Mutational analysis of a minibinder against a Mob1-like protein

The starting design is a 65-residue helical minibinder that lays its second and third helices against a Mob1-like protein from Spironucleus salmonicida. All structures and binding outcomes described here come from computational prediction, and none has been tested experimentally.

Target sequence: MFNRNQTIKQTQNYIPSLNNLQSMSLDMPNVSVPKDQSRNEWVAYHVFEFLKYMKDIQAIIQDTCTCPTMKCGGFEFMWSDGKATQSLSALEYFNKVESLIYKLSADESMFPIDNTKYQRDFIKKVSTIYRRMFRTFVHAYLQHQDYLKDQGLELVCLSKMKHFYYFCKEYDLCKKEDFSIIQGIIDKI

Starting binder sequence: MSLSSMARAVKSMSGKFNKSFVDILYFVLLDFDDDDEETIREIRHIFLWLIRFEERLIKSKKKRR

Predicted complex (target, then binder):
Amino acid sequence: MFNRNQTIKQTQNYIPSLNNLQSMSLDMPNVSVPKDQSRNEWVAYHVFEFLKYMKDIQAIIQDTCTCPTMKCGGFEFMWSDGKATQSLSALEYFNKVESLIYKLSADESMFPIDNTKYQRDFIKKVSTIYRRMFRTFVHAYLQHQDYLKDQGLELVCLSKMKHFYYFCKEYDLCKKEDFSIIQGIIDKI
Amino acid sequence: MSLSSMARAVKSMSGKFNKSFVDILYFVLLDFDDDDEETIREIRHIFLWLIRFEERLIKSKKKRR
């Protein structure tokens, strides 16, 4: 059931081509929390690892991406700060996600330095970052697939998206419906 | 602690940490301007958080020996 939230628009039914993906087999990522590390610390750390993935992907598509909205297959995503909802270009959306990450990760109550006590709702709060980062990986792959193939970077982007997907699944950071756009791709790689 | 002093600290500590972690530290430091007080405070927090995280992970691995 779709949320009544005005930030998600379905613009068309989209079914990505899966034929070429059957010849691709990527290693299964290791997403397990290290021994003696807390789940919250591991999730918090991966915000930065995945931010770097997102920025690497942004750098790859920056010269070709002129998308006037944040389109992901048959969906478009708008940005909401809780008061206003606005349509951003895809690259503006990447920048907004980056800014949100820095704002939240610089907050002691969310990312504590001197103690290990995270807020009880830390996973719920940090999931807002993860869900939006996921859209950037999906946008880059679905909307710029031909460019990625031409540059020899398709596997690099799929590997990053696969790592992100399984991490989100393991730590309950995204909802099942968030994955529906690319589930067929993930199942083949 | 300034962004330049943090970058020098990363360089001096780089042999202690794995490459992917060092890359994250430099990436965080490269995105910001030294002159904005609020930006420096935010980067310092993130930098110290990352260092504390990695040092705890290294300490945990040494206990297994």
């Amino acid at each position: 059931m779709f949320n009544r939230n005005q930030t998600i628009k379905q613009t068309q039914n989209y079914i990505p081509s899966l034929n070429n993906l059957q010849s691709m087999s990527l290693d299964m990522p290791n997403v397990s929390v290290p021994k003696d590390q807390s789940r919250n610390e591991w999730v918090a750390y991966h915000v930065f690892e995945f931010l770097k993935y997102m920025k690497d992907i942004q750098a790859i598509i920056q010269d070709t991406c002129t998308c006037p909205t944040m389109k992901c297959g048959g969906f478009e995503f708008m940005w909401s700060d809780g008061k206003a909802t606005q349509s951003l270009s895809a690259l503006e959306y990447f920048n907004k996600v980056e800014s949100l990450i820095y704002k939240l990760s610089a907050d002691e109550s969310m990312f504590p330095i001197d103690n290990t006590k995270y807020q009880r709702d830390f996973i719920k709060k940090v999931s807002t970052i993860y869900r939006r980062m996921f859209r950037t990986f999906v946008h880059a792959y679905l909307q710029h697939q031909d460019y990625l193939k031409d540059q020899g970077l398709e596997l690099v982007c799929l590997s990053k998206m696969k790592h992100f997907y399984y991490f989100c699944k393991e730590y309950d950071l995204c909802k099942k419906e968030d994955f529906s756009i690319i589930q067929g791709i993930i199942d083949k790689i | 602690m300034s962004l330049s002093s943090m970058a020098r600290a990363v360089k001096s500590m780089s042999g202690k940490f794995n490459k992917s972690f060092v890359d994250i530290l430099y990436f965080v430091l490269l995105d910001f301007d030294d002159d904005d007080e609020e930006t420096i405070r935010e980067i310092r927090h993130i930098f110290l958080w990352l260092i504390r995280f990695e040092e705890r992970l290294i300490k945990s691995k040494k206990k297994r020996r």

On the binder's third helix, I46, W49, L50 and F53 cover a largely hydrophobic target surface that includes W42, Y45, F48 and I113, while binder R52 forms a salt bridge with target E41. The second helix runs past target Y45, E49, L51, K52 and K55, and the loop between the two helices meets target Y102. Each mutant is compared with the baseline, the best design up to that point. Mutations always refer to the binder.

The first mutant, F32N, replaces a loop phenylalanine that rests against target Y102. It is predicted to bind more tightly and becomes the baseline. The asparagine only grazes Y102, while binder L48 and R56 gain contacts with target I113 and T116. Removing the ring may let the third helix settle more closely.

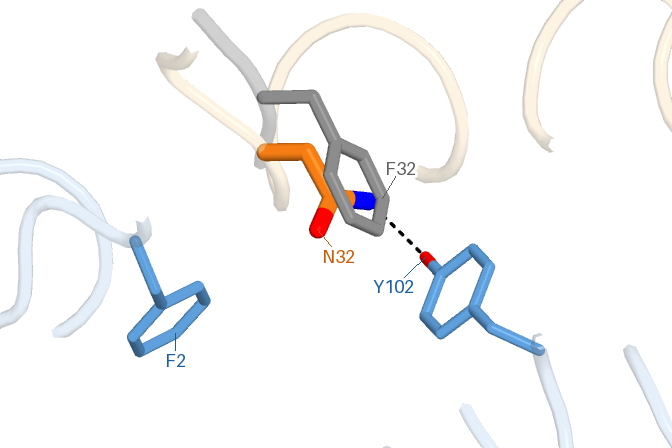
F32N is shown with target F2 and Y102, with the old side chain in gray, the new one in orange and target residues in blue. These views use one predicted model apiece and draw its polar contacts as dashes; a bond that most other predictions lack is treated as absent in the text.

The next mutant combines F21W, F27Y and L30F. Binder F21 touches target Y45, F27 lies against target L51, K52 and K55, and L30 has no regular partner. The predicted effect is strongly negative. Binder W21 adds a hydrogen bond to target Y45, but the binder moves, and neither Y27 nor F30 holds a contact. The added bulk may prevent the second helix from seating as before.

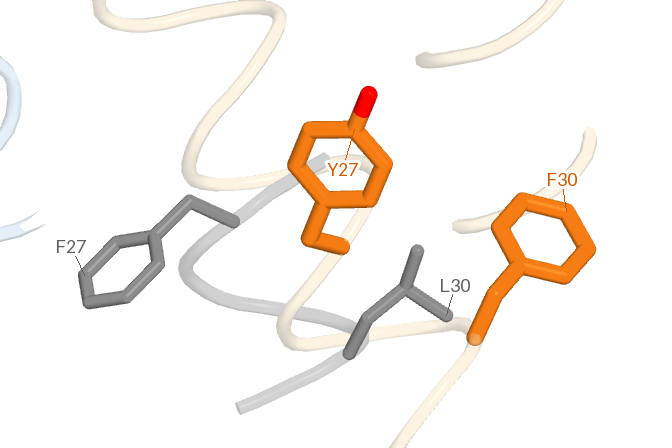
F27Y and L30F are shown, with no target residue near enough to draw.

N32M, D33N and L57Q alter a light contact with target Y102, a loop residue with no partner, and a contact with target P34, respectively. This mutant is predicted to bind much more weakly. Neither new loop residue engages the target, Q57 only brushes target Q37, and binder F21 and F53 lose target Y45 and W42. The loss of hydrophobic packing may contribute.

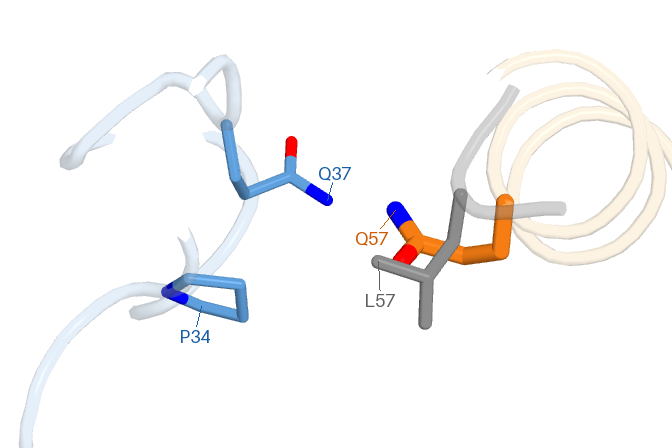
L57Q is shown with target P34 and Q37.

F27E, N32E and F53N change the binder residues facing, in turn, target L51, K52 and K55; target Y102; and target E41, W42 and Y45. Predicted binding is far weaker, and no reliable bound arrangement emerges. Replacing both aromatic rings with polar groups probably removes too much hydrophobic surface.

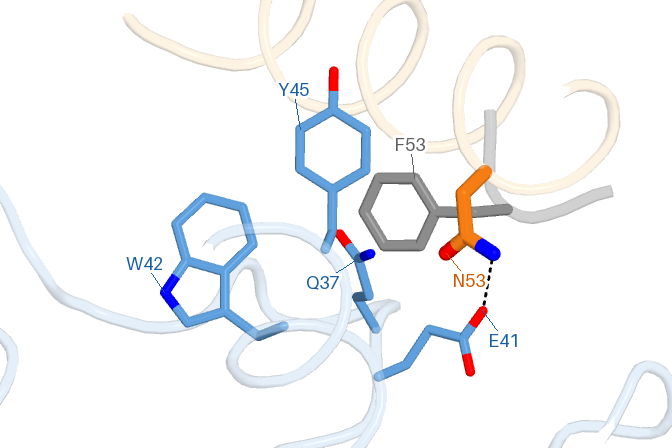
F53N is shown with target Q37, E41, W42 and Y45.

Another mutant carries F27L, D31A and R64N. Binder F27 contacts target L51, K52 and K55, D31 hydrogen-bonds to target Y102 close to the like-charged E98, and R64 skims target K35 and D36. The predicted effect is positive, and all three mutations join F32N in the baseline. Binder L27 keeps the phenylalanine's partners, A31 rests on target Y102, and N64 contacts target K35 and hydrogen-bonds to D36. Relief of repulsion from target E98 is a plausible cause, although no mutation is tested alone.

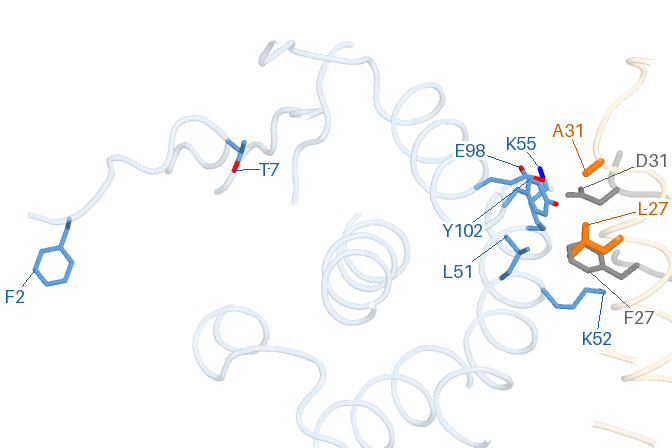
F27L and D31A are shown with target residues including L51, K52, K55, E98 and Y102.

L57H replaces the leucine lying against target P34 and Q37. The mutant is predicted to bind more weakly. Histidine reaches both residues only marginally, and binder N64 loses its packing with target K35. A polar ring seems to fit this target loop less well than a branched aliphatic side chain.

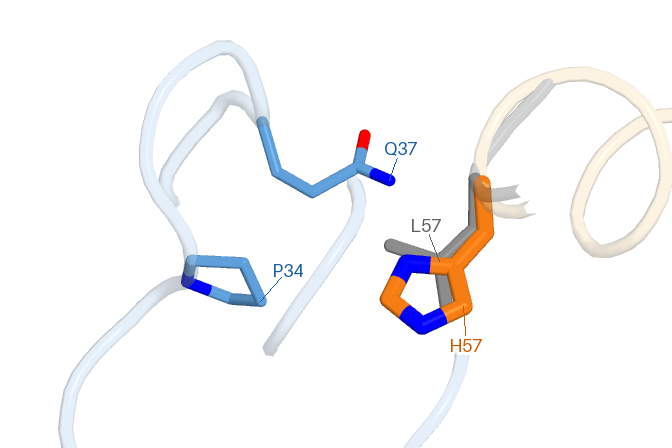
L57H is shown with target P34 and Q37.

L27M, H45Y and R52H are introduced together. Binder L27 touches target L51, K52 and K55, and H45 touches target A106, E108 and I113 and hydrogen-bonds to the F111 backbone. Binder R52 pairs with target E41 and bonds to the P112 and I113 backbone. Predicted binding is essentially unchanged, and the baseline stays. Binder M27 additionally reaches target Y14, the new tyrosine adds a backbone hydrogen bond to target I113, and H52 merely leans on I113. These gains may offset the arginine's lost bonds.

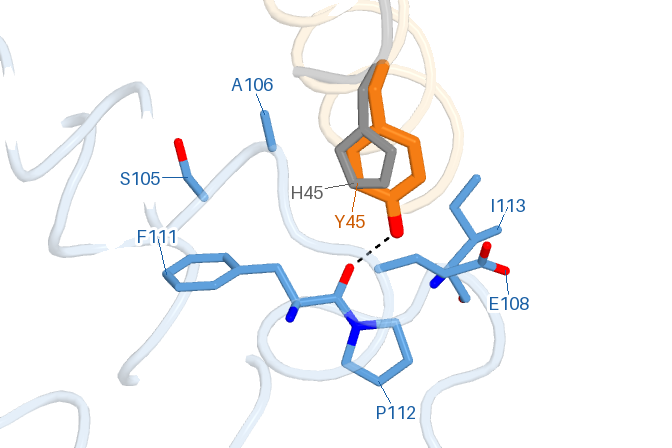
H45Y is shown with target S105, A106, E108, F111, P112 and I113.

E42M changes a glutamate that touches target A106. The predicted effect is neutral, so the mutation is not kept. Methionine also reaches target Y102, and binder H45 gains hydrogen bonds to target E108 and the S105 backbone. The contacts do not explain the absence of a benefit.

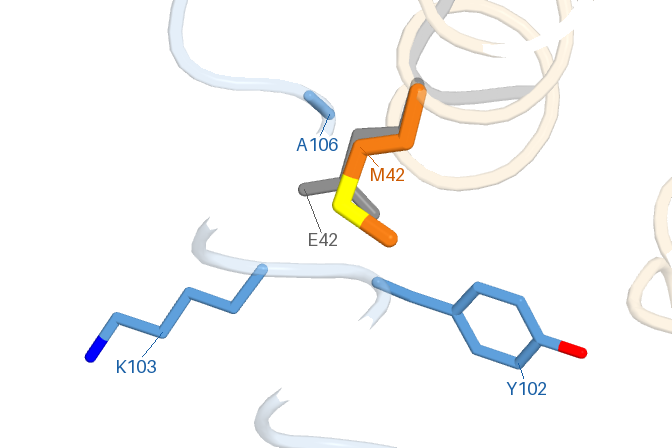
E42M is shown with target Y102, K103 and A106.

F21V shrinks a side chain resting on target Y45. The mutant is predicted to bind about as well as the baseline, which is retained. Valine still touches Y45, binder I24 joins it there, and binder S20 hydrogen-bonds to target E49 and K52. A ring therefore appears dispensable at position 21.

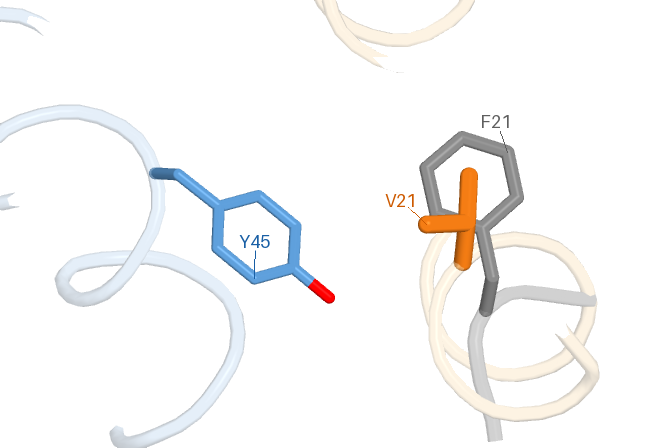
F21V is shown with target Y45.

L50F, F53V and L57P all fall on the third helix, where L50 contacts target Y45 and F48, F53 contacts target E41, W42 and Y45, and L57 contacts target P34 and Q37. The predicted effect is severely negative, and the binder cannot be placed with confidence. Proline may disrupt the helix, while the other mutations reshape its hydrophobic face.

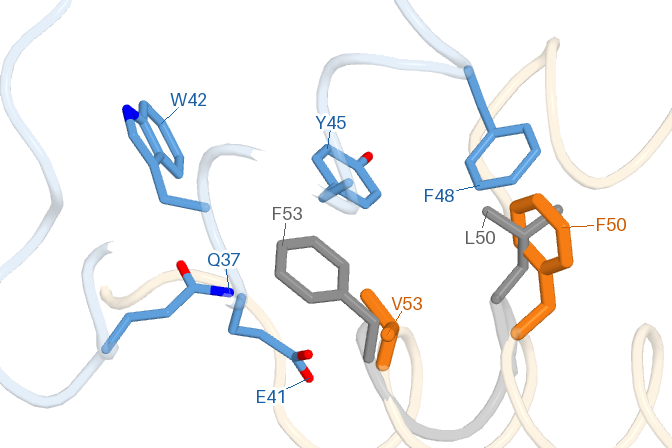
F53V and L50F are shown with target Q37, E41, W42, Y45 and F48.

K63N replaces a lysine that only grazes target D36. Predicted binding hardly changes, and the baseline stands. The asparagine has no lasting partner, suggesting that this position contributes little.

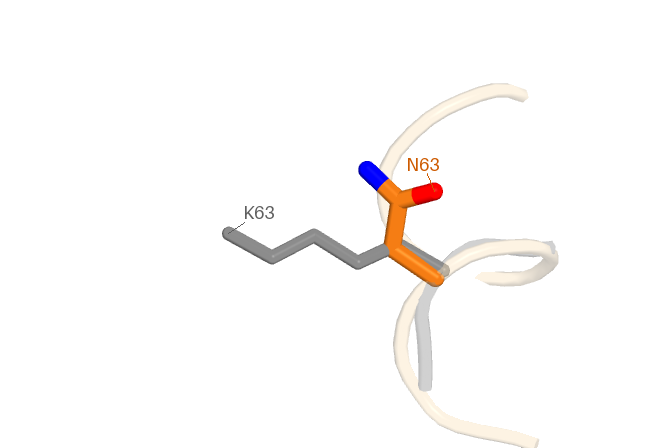
K63N is shown, with no target residue within drawing range.

In the mutant with N18D, E42K and E54D, only the original E42 has a regular target contact, with A106. This design is predicted to bind far more weakly. Binder K42 still touches A106, but the binder sits differently, and its D23, L27 and N64 lose contacts with target K52, L51 and D36, respectively. The cause is unclear, though aspartate's low helix propensity at position 54 could play a part.

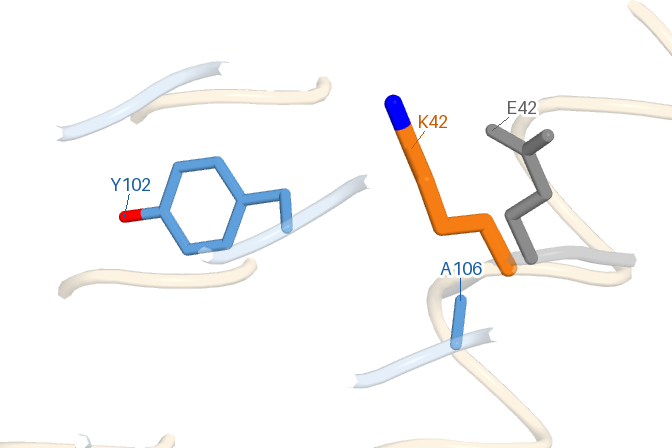
E42K is shown with target Y102 and A106.

F21Y, L50F and R52N alter the contacts with target Y45, with target Y45 and F48, and with target E41 and the P112 and I113 backbone, respectively. The predicted effect is strongly negative. Binder Y21 leaves the target, F50 keeps the leucine's partners, and N52 retains only a contact with target I113. The missing polar bonds and crowding around target Y45 are both possible causes.

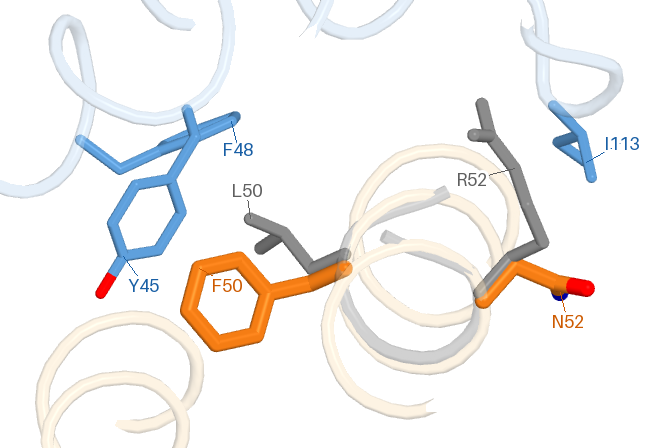
R52N and L50F are shown with target Y45, F48 and I113.

R56N removes an arginine in faint contact with target Q37 and T116. Binding is predicted to stay much the same, and the mutation is not adopted. The asparagine makes no persistent contact, so the arginine probably adds little.

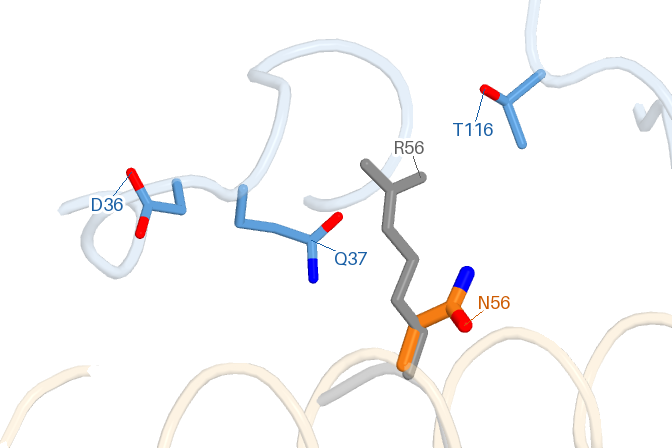
R56N is shown with target D36, Q37 and T116.

I46L exchanges isomers at a position surrounded by target F48, Y102, S105 and A106. The mutant is predicted to bind much more weakly. Leucine keeps the other neighbors but loses Y102. Because size and hydrophobicity are conserved, the site probably depends on the shape of isoleucine, which branches closer to the backbone.

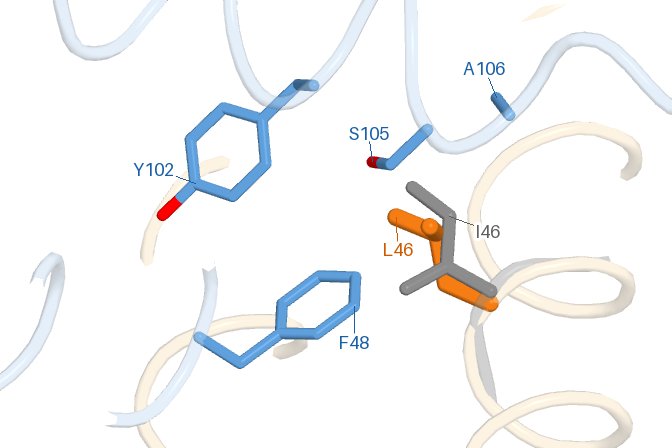
I46L is shown with target F48, Y102, S105 and A106.

F53Q replaces the ring lying against target E41, W42 and Y45. The predicted effect is negative. Glutamine loses W42 and only skims target E41, Y45, P112 and I113, while binder L50 loses target Y45 and binder L27 loses target L51 and K52. The phenylalanine seems both to cover the aromatic patch and to steady packing elsewhere.

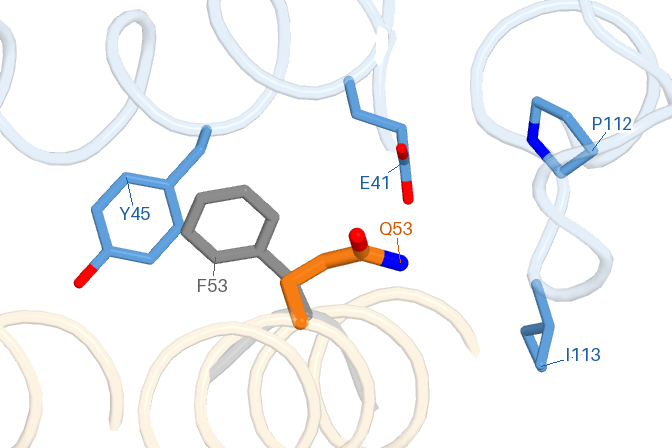
F53Q is shown with target E41, Y45, P112 and I113.

D23E, R56L and N64D come together in one mutant. Binder D23 touches target K52, R56 brushes target Q37 and T116, and N64 contacts target K35 and hydrogen-bonds to D36. Predicted binding falls sharply. Binder E23 and D64 both disengage, and L56 makes only glancing contacts with target Q37, E41 and N115. Repulsion between binder D64 and target D36 may be partly responsible.

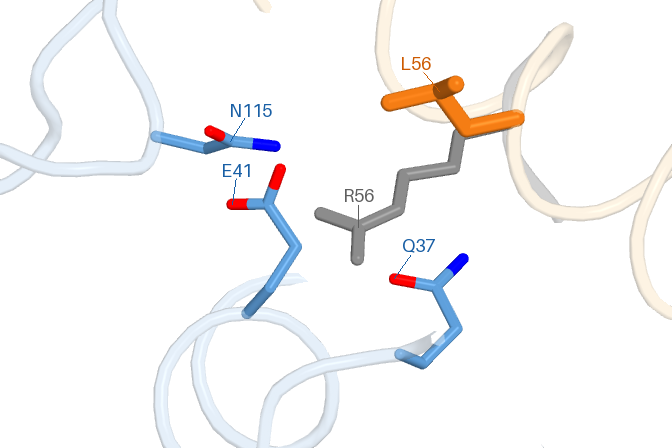
R56L is shown with target Q37, E41 and N115.

L27Y, A31Y and R52V change the residues facing, in turn, target L51, K52 and K55; target Y102; and target E41, P112 and I113. The mutant is predicted to bind more weakly. Binder Y27 loses target L51 but hydrogen-bonds to target D56 and, through its backbone, to Y102. Binder Y31 contacts target S99 and Y102, and V52 touches only target I113. The new contacts apparently fail to make up for the lost L51 packing and the arginine's bonds.

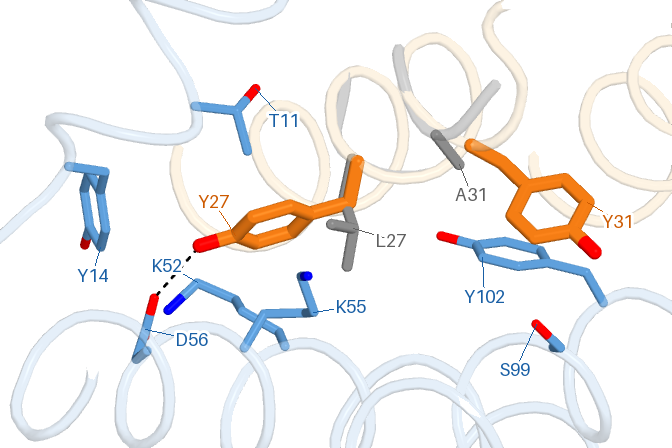
L27Y and A31Y are shown with target residues including K52, K55, D56, S99 and Y102.

The best design overall carries F27L, D31A, F32N and R64N. It is predicted to bind more tightly than the starting design, and its interface is modelled with confidence.

Final binder sequence: MSLSSMARAVKSMSGKFNKSFVDILYLVLLANDDDDEETIREIRHIFLWLIRFEERLIKSKKKNR

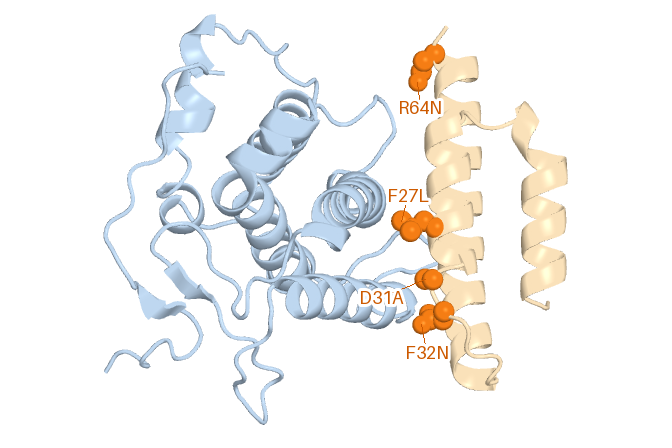
The final complex is shown with the target in pale blue, the binder in pale orange and the mutated side chains as orange spheres.

For this target, the predictions favor a closely fitted hydrophobic face on the binder's third helix: isoleucine at 46 between target F48 and Y102, phenylalanine at 53 against target W42 and Y45, and leucine at 57 against target P34. Binder W49 and L50 complete this face, although W49 is never varied and L50 changes only in combinations. Binder H45 and R52 supply hydrogen bonds to the backbone of target F111 to I113, and R52 also pairs with target E41. Loss of that arginine is tolerated only in the mutant that also carries L27M and H45Y.

Around this core, the predictions favor leucine or possibly methionine at binder position 27, beside target L51, and asparagine over phenylalanine at 32. Alanine at 31, near target E98, and asparagine at 64, near target D36, are favored as part of a combination. Binder positions 21, 42, 56 and 63 each accept a single substitution with little predicted effect. The changes to avoid are leucine at 46 and polar replacements at 53 or 57. On the weaker evidence of combined mutants, the predictions also disfavor larger rings at 21 or 50, tyrosine at 27, proline in the third helix, and acidic side chains next to the target's own.